The target is a DUF2493 domain-containing protein.

Target sequence: MKVLVTGGRNYKNYAEVCRTLGQLYNQYGITLLIHGGADGADKLCDMWAKGVGVHTCRVDALWHHYDLAAGFKRNSVMLLLQPDLVVAFPGGSGTASMVQLAEKANLPIEKVL

Starting antibody Fv, numbered sequentially along each chain: VH: EVQLVESGGGLVQPGGSLRLSCAASGFTSDDNLSHWVRQAPGKGLEWVGLINLDLDVSIYDPKFQDRATISADNSKNTAYLQMNSLRAEDTAVYYCARHGDIPGRYWGQGTLVTVSS VL: DIQMTQSPSSLSASVGDRVTITCRASRDIRRHLNWYQQKPGKAPKVLIYYADNLEEGVPSRFSGSGSGTDYTLTISSLQPEDFATYYCLQTFEDTATFGQGTKVEIK

Predicted structure:
């Protein structure tokens, strides 16, 4: 299972990250964790994946080059990896944008409360 | 020639909704972000949100996240702003603007929304 | 959220004066700071983008500078047509935020 994660830059609940991703890992296996390289949820999910030996793919937004369009371009690149599931941790407008894009792609989305 | 024309303003009751249109012409594929900005009488500019016209995905200022919806109909070259639960402080001129290589190079003339009983 | 603090809120100056307007962001916005001029009853007009790039057709007396959290718009020799309100806009990451505006009055 390829899992794309998204969430807030201020998300700090590592216990919830471990619980959510750990359950998915134990049930289905995770072959790739995809994230946007931001602080908060992305960083915590990356840390979990490296700790359990799951491969990661980090796609940074090119803010310097694309300004407000950079997040959209980064998110589109992540979808080219064809994730099987999107896991959305609590977050702001950027998380909501990623969720909208996943919905339009008809991807399953697990929203973490 | 690049043009943006807002419409749909007018008088609205408190608790009501607005639906504004931004008709666009003369744009290239490089001008793919459409913004909504408002300005209350005598006040400063306030960013409401944007839509990526290619992806049909919207981003909002958190202040408006609950009650604003930005959408587009690319067959009509038109972006829309829907806002619900209007209050007197939502009285403003509403502008649309385009962001491509340069943030907000093109602006419409604005449309006035008045929220009053 | 990135907060923008623009100062001064208003100023009065004579033709020929050097005018300086500042914007401060609540965190590093990596030069994603733009400047707009708005005249009464008109839509805003972009002057400066990405901190220091002058938009085509904007007079060379306008310039921008800054990095990190602190940014400045300078008018080197104020002209009568520069009577307007000026706004900064940060466009870093997912959202955008305007400064409160600076009204420039010409004596």
């Amino acid at each position: 299972m390829k899992v794309l994660v998204t969430g807030g830059r201020n998300y700090k609940n590592y216990a919830e990250v471990c619980r959510t991703l750990g359950q998915l890992y134990n049930q289905y296996g995770i072959t790739l964790l995809i994230h946007g390289g931001a602080d908060g949820a992305d960083k915590l999910c990356d840390m979990w994946a490296k700790g359990v030996g799951v491969h990661t793919c980090r796609v940074d937004a090119l803010w310097h080059h694309y300004d407000l369009a950079a997040g959209f371009k980064r998110n589109s690149v992540m979808l080219l990896l064809q994730p099987d599931l999107v896991v959305a941790f609590p977050g702001g407008s950027g998380t909501a944008s990623m969720v909208q894009l996943a919905e339009k792609a008809n991807l399953p989305i697990e929203k973490v409360l | 020639e690049v043009q943006l024309v807002e419409s749909g303003g007018g008088l609205v009751q408190p608790g009501g909704s607005l639906r504004l249109s931004c008709a666009a012409s003369g744009f290239t594929s490089d001008d793919n972000l459409s913004h909504w900005v408002r300005q209350a009488p005598g006040k400063g500019l306030e960013w409401v949100g944007l839509i990526n016209l290619d992806l049909d995905v919207s981003i909002y200022d958190p202040k408006f996240q609950d009650r604003a919806t930005i959408s587009a109909d690319n067959s009509k070259n038109t972006a829309y702003l829907q806002m619900n639960s209007l209050r007197a402080e939502d009285t403003a001129v509403y502008y649309c603007a385009r962001h491509g290589d340069i943030p907000g190079r093109y602006w419409g003339q604005g449309t006035l929304v008045t929220v009053s009983s | 959220d990135i907060q923008m603090t623009q100062s001064p809120s208003s100023l009065s100056a004579s033709v020929g004066d050097r005018v300086t307007i500042t914007c401060r962001a609540s965190r590093d916005i990596r030069r994603h700071l733009n400047w707009y001029q708005q005249k009464p009853g008109k839509a805003p007009k972009v002057l400066i983008y990405y901190a220091d790039n002058l938009e085509e057709g904007v007079p060379s007396r306008f310039s921008g500078s800054g990095s990190g959290t602190d940014y400045t718009l300078t008018i080197s020799s104020l002209q009568p047509e520069d009577f307007a309100t000026y706004y900064c806009l940060q466009t870093f990451e997912d959202t955008a935020t305007f400064g409160q505006g600076t009204k420039v009055e010409i004596k």

All structures and outcomes described here are computed, and none is measured by experiment.

## Variant 1

The starting design, the first template, is modified through light N53->S, at a CDR-L2 position with no persistent target contact. Predicted affinity holds about steady. Serine makes no lasting contact either, so the exchange of small polar side chains probably matters little here. The template is unchanged.

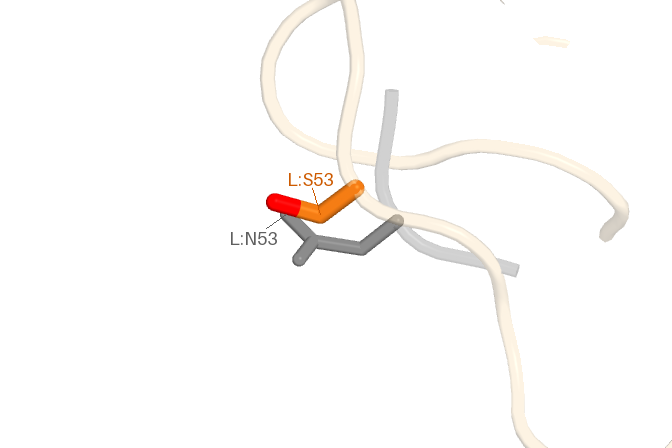
Light N53->S, with the old side chain gray and the new one orange; target residues, blue in the close-ups, are too distant to appear here. Here and below, any dashes link polar atoms that lie close in one sampled model; the text goes by what most predictions agree on, which may be fewer bonds.

## Variant 2

Light D94->I + light T95->P alters CDR-L3, where D94 forms a salt bridge with target R9 and lies against target G94, while T95 grazes target L68 and S93. Predicted binding is far weaker than the template's. No reliable bound arrangement emerges. Losing the charge or constraining the loop with proline could be responsible, and neither change is kept.

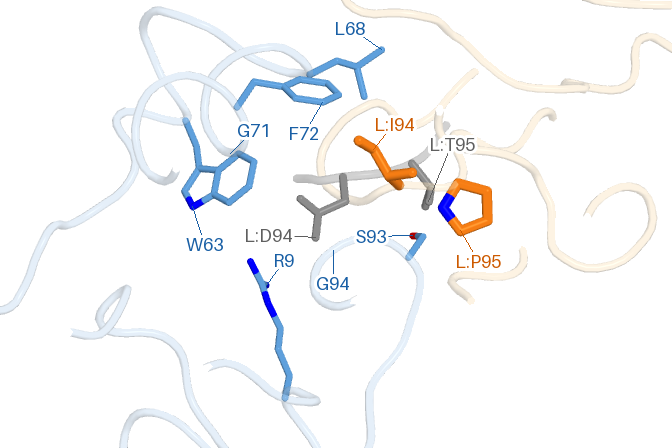
Light D94->I + light T95->P, with target R9, L68, S93 and G94 among the residues drawn.

## Variant 3

Heavy S58->H + light E93->V replaces a CDR-H2 serine whose backbone hydrogen-bonds to target Q100 and a CDR-L3 glutamate that pairs with target R9 and touches target W63. This variant is predicted to bind more loosely. Histidine adds contacts with target Q100, but valine retains only target W63, and light H32 and T91 lose their hydrogen bonds to target D67. These polar losses may outweigh the gain. The template stays.

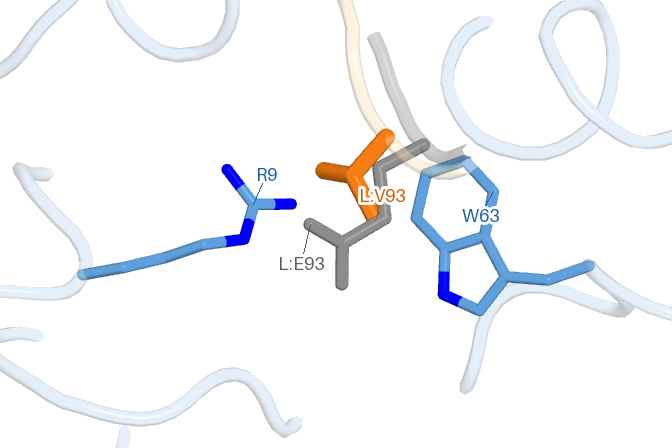
Light E93->V beside target R9 and W63.

## Variant 4

Light E93->L + light T95->W replaces the same salt-bridging glutamate and the threonine at the edge of target L68 and S93. Binding is expected to be far weaker than the template's. Leucine touches target R9 and W63 but cannot pair with the arginine's charge, and tryptophan gains no contact for its bulk. Either may contribute, and both are discarded.

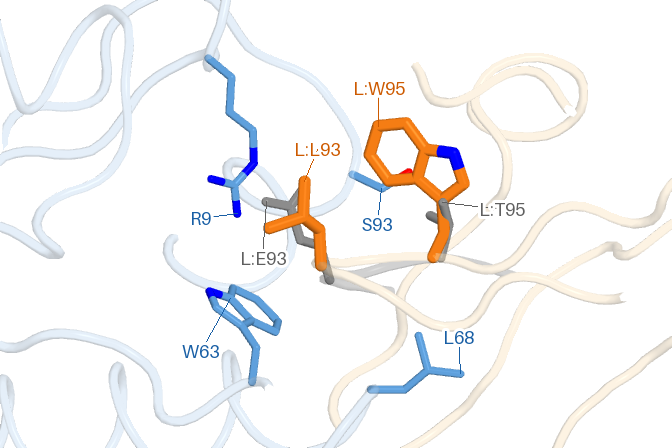
Light E93->L + light T95->W near target R9, W63, L68 and S93.

## Variant 5

Heavy G100->S + light T95->S changes a CDR-H3 glycine without lasting target contact and the threonine that skims target L68 and S93. The computed verdict is improved binding. The heavy and light serines only brush target Y66 and L68, respectively. Nearby, the light D94 backbone and heavy I59 engage target S93, while heavy Y60 lets go of it. A small resettling of the loops may explain the gain, which cannot be assigned to either change. This variant becomes the template.

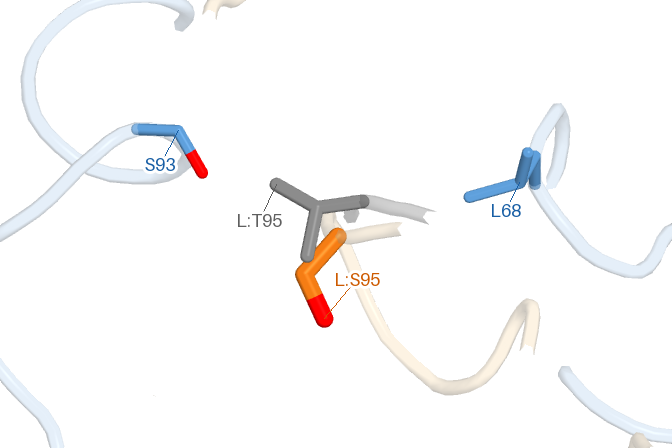
Light T95->S with target L68 and S93.

## Variant 6

This variant carries heavy S58->T + light R30->Y + light D94->M. In the template, heavy S58 bonds through its backbone to target Q100, light R30 grazes target W63, and light D94 has a backbone bond to target S93 and touches target G94. The variant is predicted to underperform the template. Threonine keeps its bond and tyrosine finds no stable partner. Methionine spreads over target G71, F72, G94 and S97, but the bond to target S93 disappears, as does that between light Y50 and target H64. The added nonpolar contact apparently fails to compensate, and the template is retained.

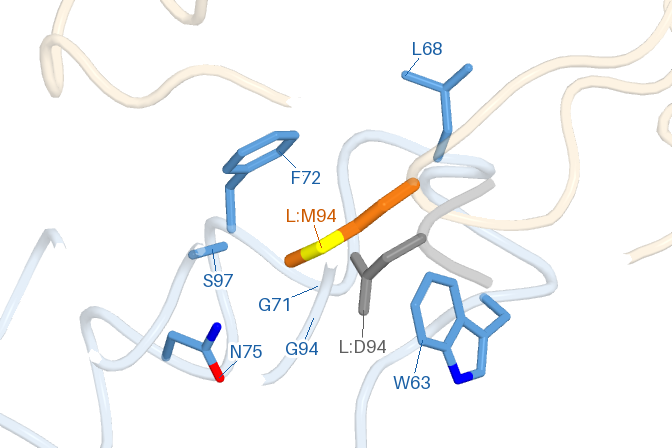
Light D94->M with target residues including G71, F72, G94 and S97.

## Variant 7

The binder is modified through heavy L33->P + heavy S100->M. The CDR-H1 leucine rests against target L68, A69 and F72, whereas the serine is marginal to target Y66. Predicted affinity falls sharply, and the complex cannot be modelled reliably. Proline may distort CDR-H1 and uncover the hydrophobic patch, although methionine could also contribute. Neither is kept.

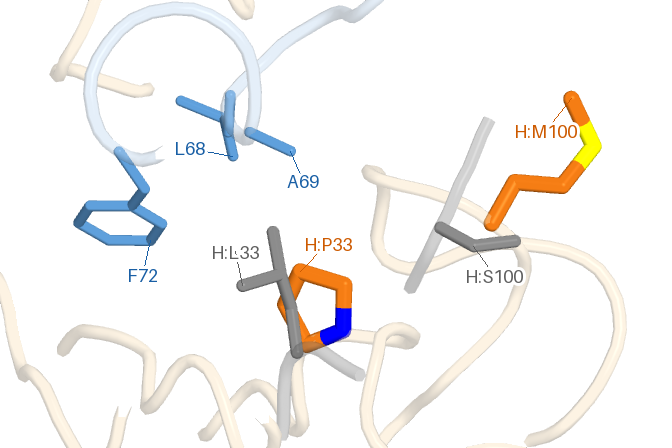
Heavy L33->P + heavy S100->M, with target L68, A69 and F72.

## Variant 8

Heavy D56->T replaces a CDR-H2 aspartate that holds target K104 through a salt bridge, a backbone hydrogen bond and close contact. Predicted binding is on par with the template's. Threonine keeps the backbone bond and hydrogen-bonds to the lysine in place of the salt bridge, suggesting that a neutral polar partner suffices. The template keeps aspartate.

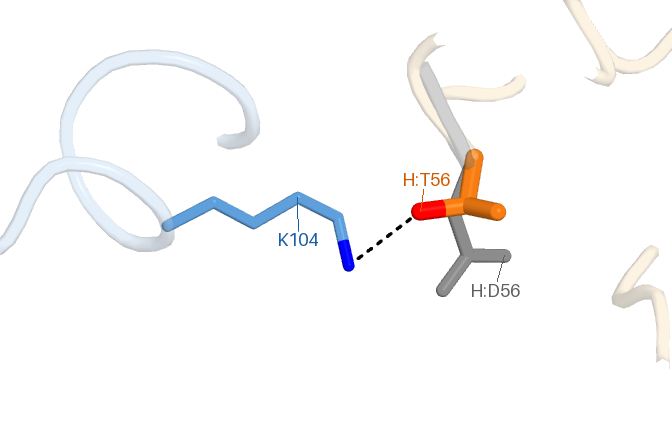
Heavy D56->T beside target K104.

## Variant 9

Heavy S100->N + light Y50->D + light D94->S alters the serine near target Y66, a CDR-L2 tyrosine that contacts and hydrogen-bonds to target H64, and the aspartate at target S93 and G94. The variant is modelled to bind more loosely. Asparagine makes no lasting contact, and serine preserves only the backbone bond to target S93. Light D50 gives up target H64 and puts a negative charge near target D67, a plausible source of repulsion. The template stays.

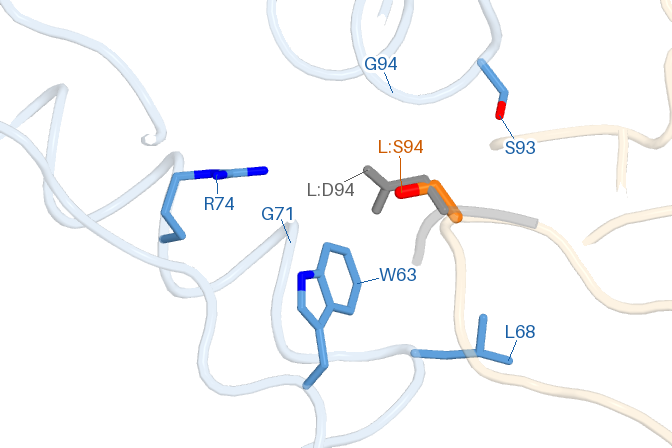
Light D94->S with target residues including W63, R74, S93 and G94.

## Variant 10

Heavy L55->M + heavy S58->I + light S95->T changes the CDR-H2 leucine against target F72 and L101, the serine bonded to target Q100, and the serine skirting target L68. Much weaker binding is expected. All three replacements keep those contacts, but heavy V57 loses target K104, heavy I59 loses target S93, and light H32 loses its bond to the target W63 backbone. The larger side chains may shift their neighbors. None is carried forward.

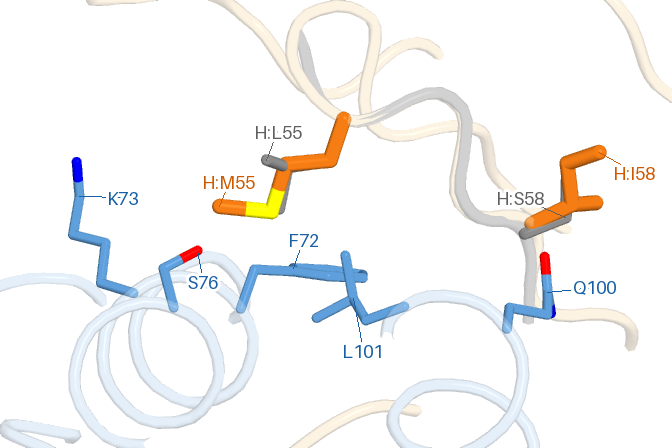
Heavy L55->M + heavy S58->I near target F72, Q100 and L101.

## Variant 11

Heavy L55->F + heavy S58->I again replaces the leucine at target F72 and L101 and the serine at target Q100. The computed verdict is greatly reduced binding. Phenylalanine additionally reaches target K73 and S76, yet heavy V57 and light H32 lose the same contacts as in variant 10. The shared isoleucine is a suspect, but it is never tested apart from a change at heavy 55. The template stands.

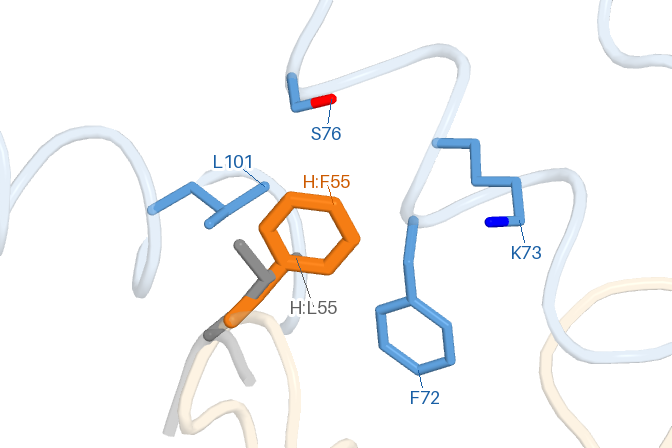
Heavy L55->F with target F72, K73, S76 and L101.

## Variant 12

This variant carries heavy L33->I + heavy L55->I, replacing the two leucines that meet target F72 and, between them, target L68, A69 and L101. It is predicted to fall far short of the template. Both isoleucines keep their partners, while heavy D56 and V57 pack less closely with target K104. The contacts hardly explain so large a drop, though branching nearer the backbone may spoil the fit. Both leucines are retained.

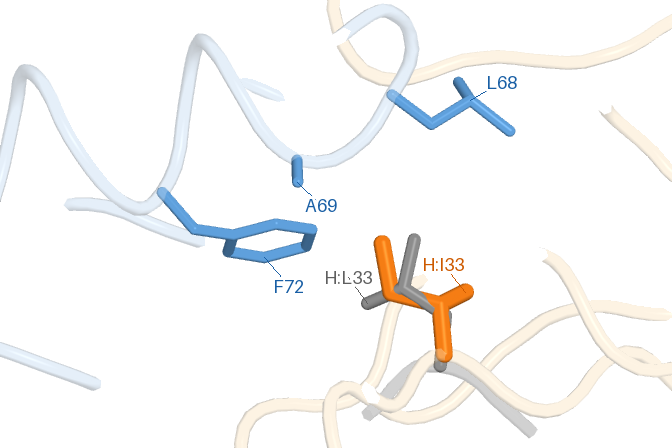
Heavy L33->I against target L68, A69 and F72.

## Variant 13

The binder is modified through light T91->P, at a CDR-L3 threonine that hydrogen-bonds to target D67 and touches target L68. Predicted affinity falls steeply. Proline keeps the leucine contact but cannot donate a hydrogen bond, and small gains elsewhere do not compensate. This single change suggests that the hydroxyl matters, although backbone restriction may add to the cost. Threonine stays.

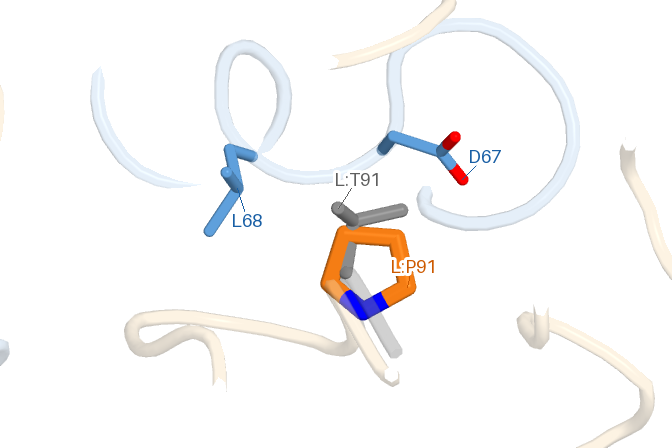
Light T91->P beside target D67 and L68.

## Variant 14

Heavy P103->I + light T91->I replaces a CDR-H3 proline that grazes target D67 and the threonine bonded to that aspartate. Predicted binding is far weaker than the template's. Both isoleucines touch target L68, and light I91 sets a nonpolar group against target D67 where a hydrogen bond had been. Together with variant 13, this points to a need for a donor at light 91, though the heavy change may contribute. Both are discarded.

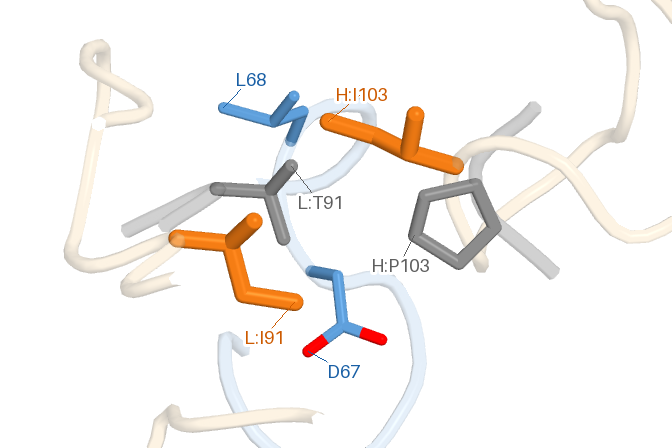
Light T91->I + heavy P103->I with target D67 and L68.

## Variant 15

Heavy H99->N replaces a CDR-H3 histidine that, in the current template, hydrogen-bonds to target D67 and lies against both it and target L68. This variant is predicted to bind more tightly. Asparagine only brushes target L68, and light H32 loses its bond to the target W63 backbone, so the contacts do not explain the gain. The smaller residue may relieve crowding. This variant becomes the template.

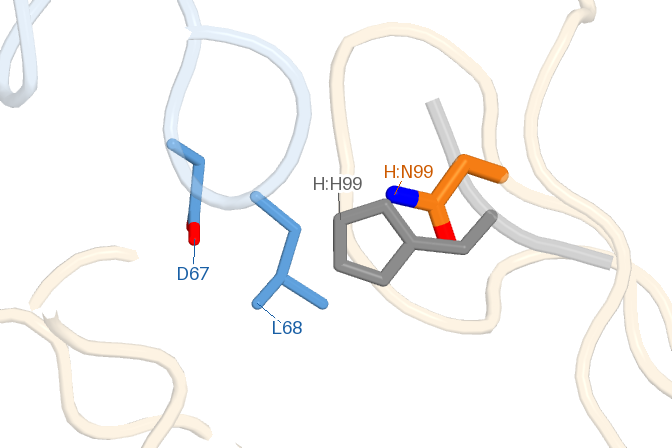
Heavy H99->N near target D67 and L68.

## Variant 16

Heavy S58->A + heavy P103->V + heavy G104->I changes the serine bonded to target Q100, the proline now resting against target D67, and a CDR-H3 glycine without lasting target contact. Binding is expected to be stronger than the template's. Alanine preserves the backbone bond, which needs no hydroxyl. Neither valine nor isoleucine steadily touches the target, but heavy I102 now meets target Y66 and D67, and heavy L50 meets target L68. A reshaped CDR-H3 is a plausible cause, though no change is isolated. All three enter the template.

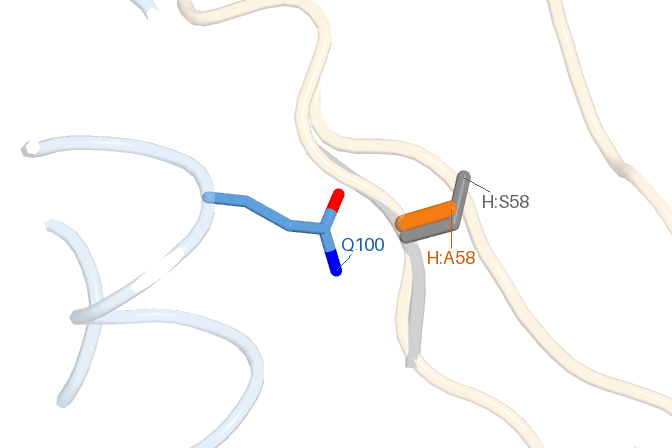
Heavy S58->A beside target Q100.

## Variant 17

Heavy L33->V + heavy H35->M alters the leucine covering target L68, A69 and F72 and a CDR-H1 histidine at the fringe of target L68. The computed verdict is reduced binding. Methionine remains peripheral, and the shorter valine no longer reaches target F72. That loss may contribute, but isoleucine kept the contact in variant 12, so leucine's shape probably matters as well as its reach. The template is unchanged.

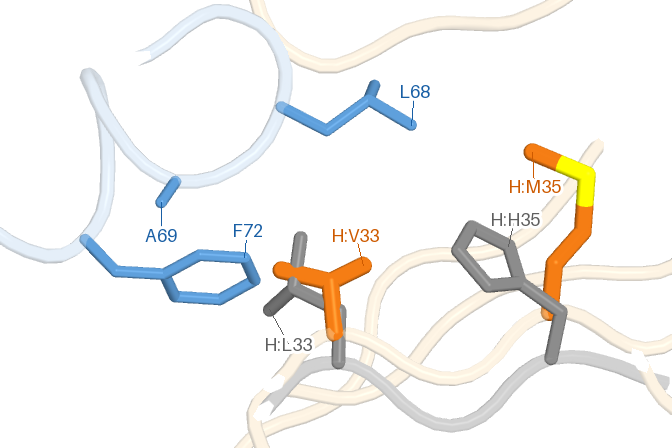
Heavy L33->V + heavy H35->M with target L68, A69 and F72.

## Variant 18

This variant carries heavy I59->W + light R27->K. The CDR-H2 isoleucine contacts target F72 and S93, and the CDR-L1 arginine lies near the similarly charged target R9. The variant is predicted to underperform the template by a wide margin. Lysine has no persistent target contact. Tryptophan adds target L68, while heavy L50 loses that residue and light F92 loses target W63, suggesting that the large ring displaces existing contacts. Neither change is kept.

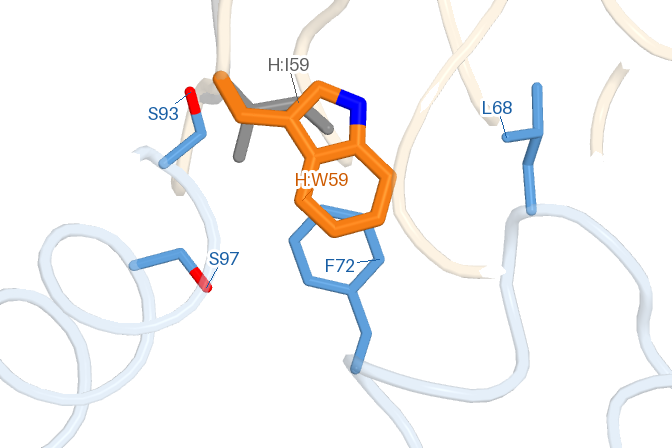
Heavy I59->W among target L68, F72, S93 and S97.

## Final design

The best design is variant 16, which differs from the start by heavy S58->A + heavy H99->N + heavy G100->S + heavy P103->V + heavy G104->I + light T95->S. Its interface is modelled with confidence, and its predicted binding is far stronger than the starting design's.

Final sequence: VH: EVQLVESGGGLVQPGGSLRLSCAASGFTSDDNLSHWVRQAPGKGLEWVGLINLDLDVAIYDPKFQDRATISADNSKNTAYLQMNSLRAEDTAVYYCARNSDIVIRYWGQGTLVTVSS VL: DIQMTQSPSSLSASVGDRVTITCRASRDIRRHLNWYQQKPGKAPKVLIYYADNLEEGVPSRFSGSGSGTDYTLTISSLQPEDFATYYCLQTFEDSATFGQGTKVEIK

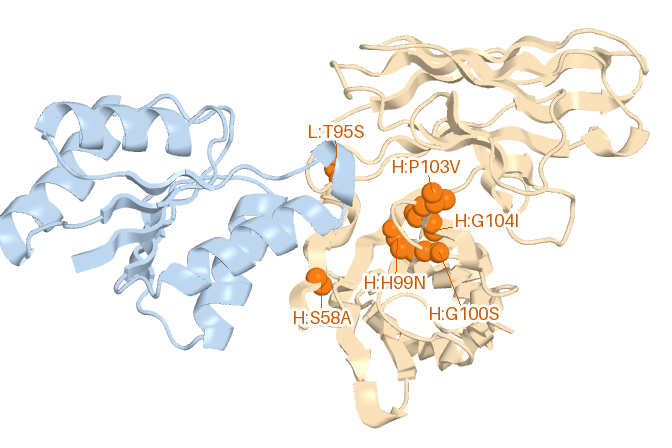
The final complex, with the target pale blue, the binder pale orange and the side chains that differ from the start as orange spheres.

The predictions favor closely fitting aliphatic side chains over target L68, A69, F72 and L101, supplied by heavy L33, L50, L55, V57 and I59. Beside this patch, they favor a small residue at heavy 58, whose backbone bonds to target Q100, and either aspartate or threonine at heavy 56 for target K104.

On the light chain, the favored arrangement has hydrogen-bonding side chains at T91 and H32 for target D67, an acidic E93 for target R9, and aromatic F92 and Y50 against target W63 and H64. Light D94 is best left in place, although its replacements are only tested in combination. The predicted gains come with changes that make little side-chain contact themselves, including small polar residues at heavy 99, heavy 100 and light 95, and a CDR-H3 that brings heavy I102 to target Y66 and D67.

The predictions disfavor removing the donor at light 91 and, less certainly because the changes come in groups, replacing the leucines at heavy 33 and 55, neutralizing light 93, placing an acid near target D67, or adding bulk at heavy 58, heavy 59 and light 95.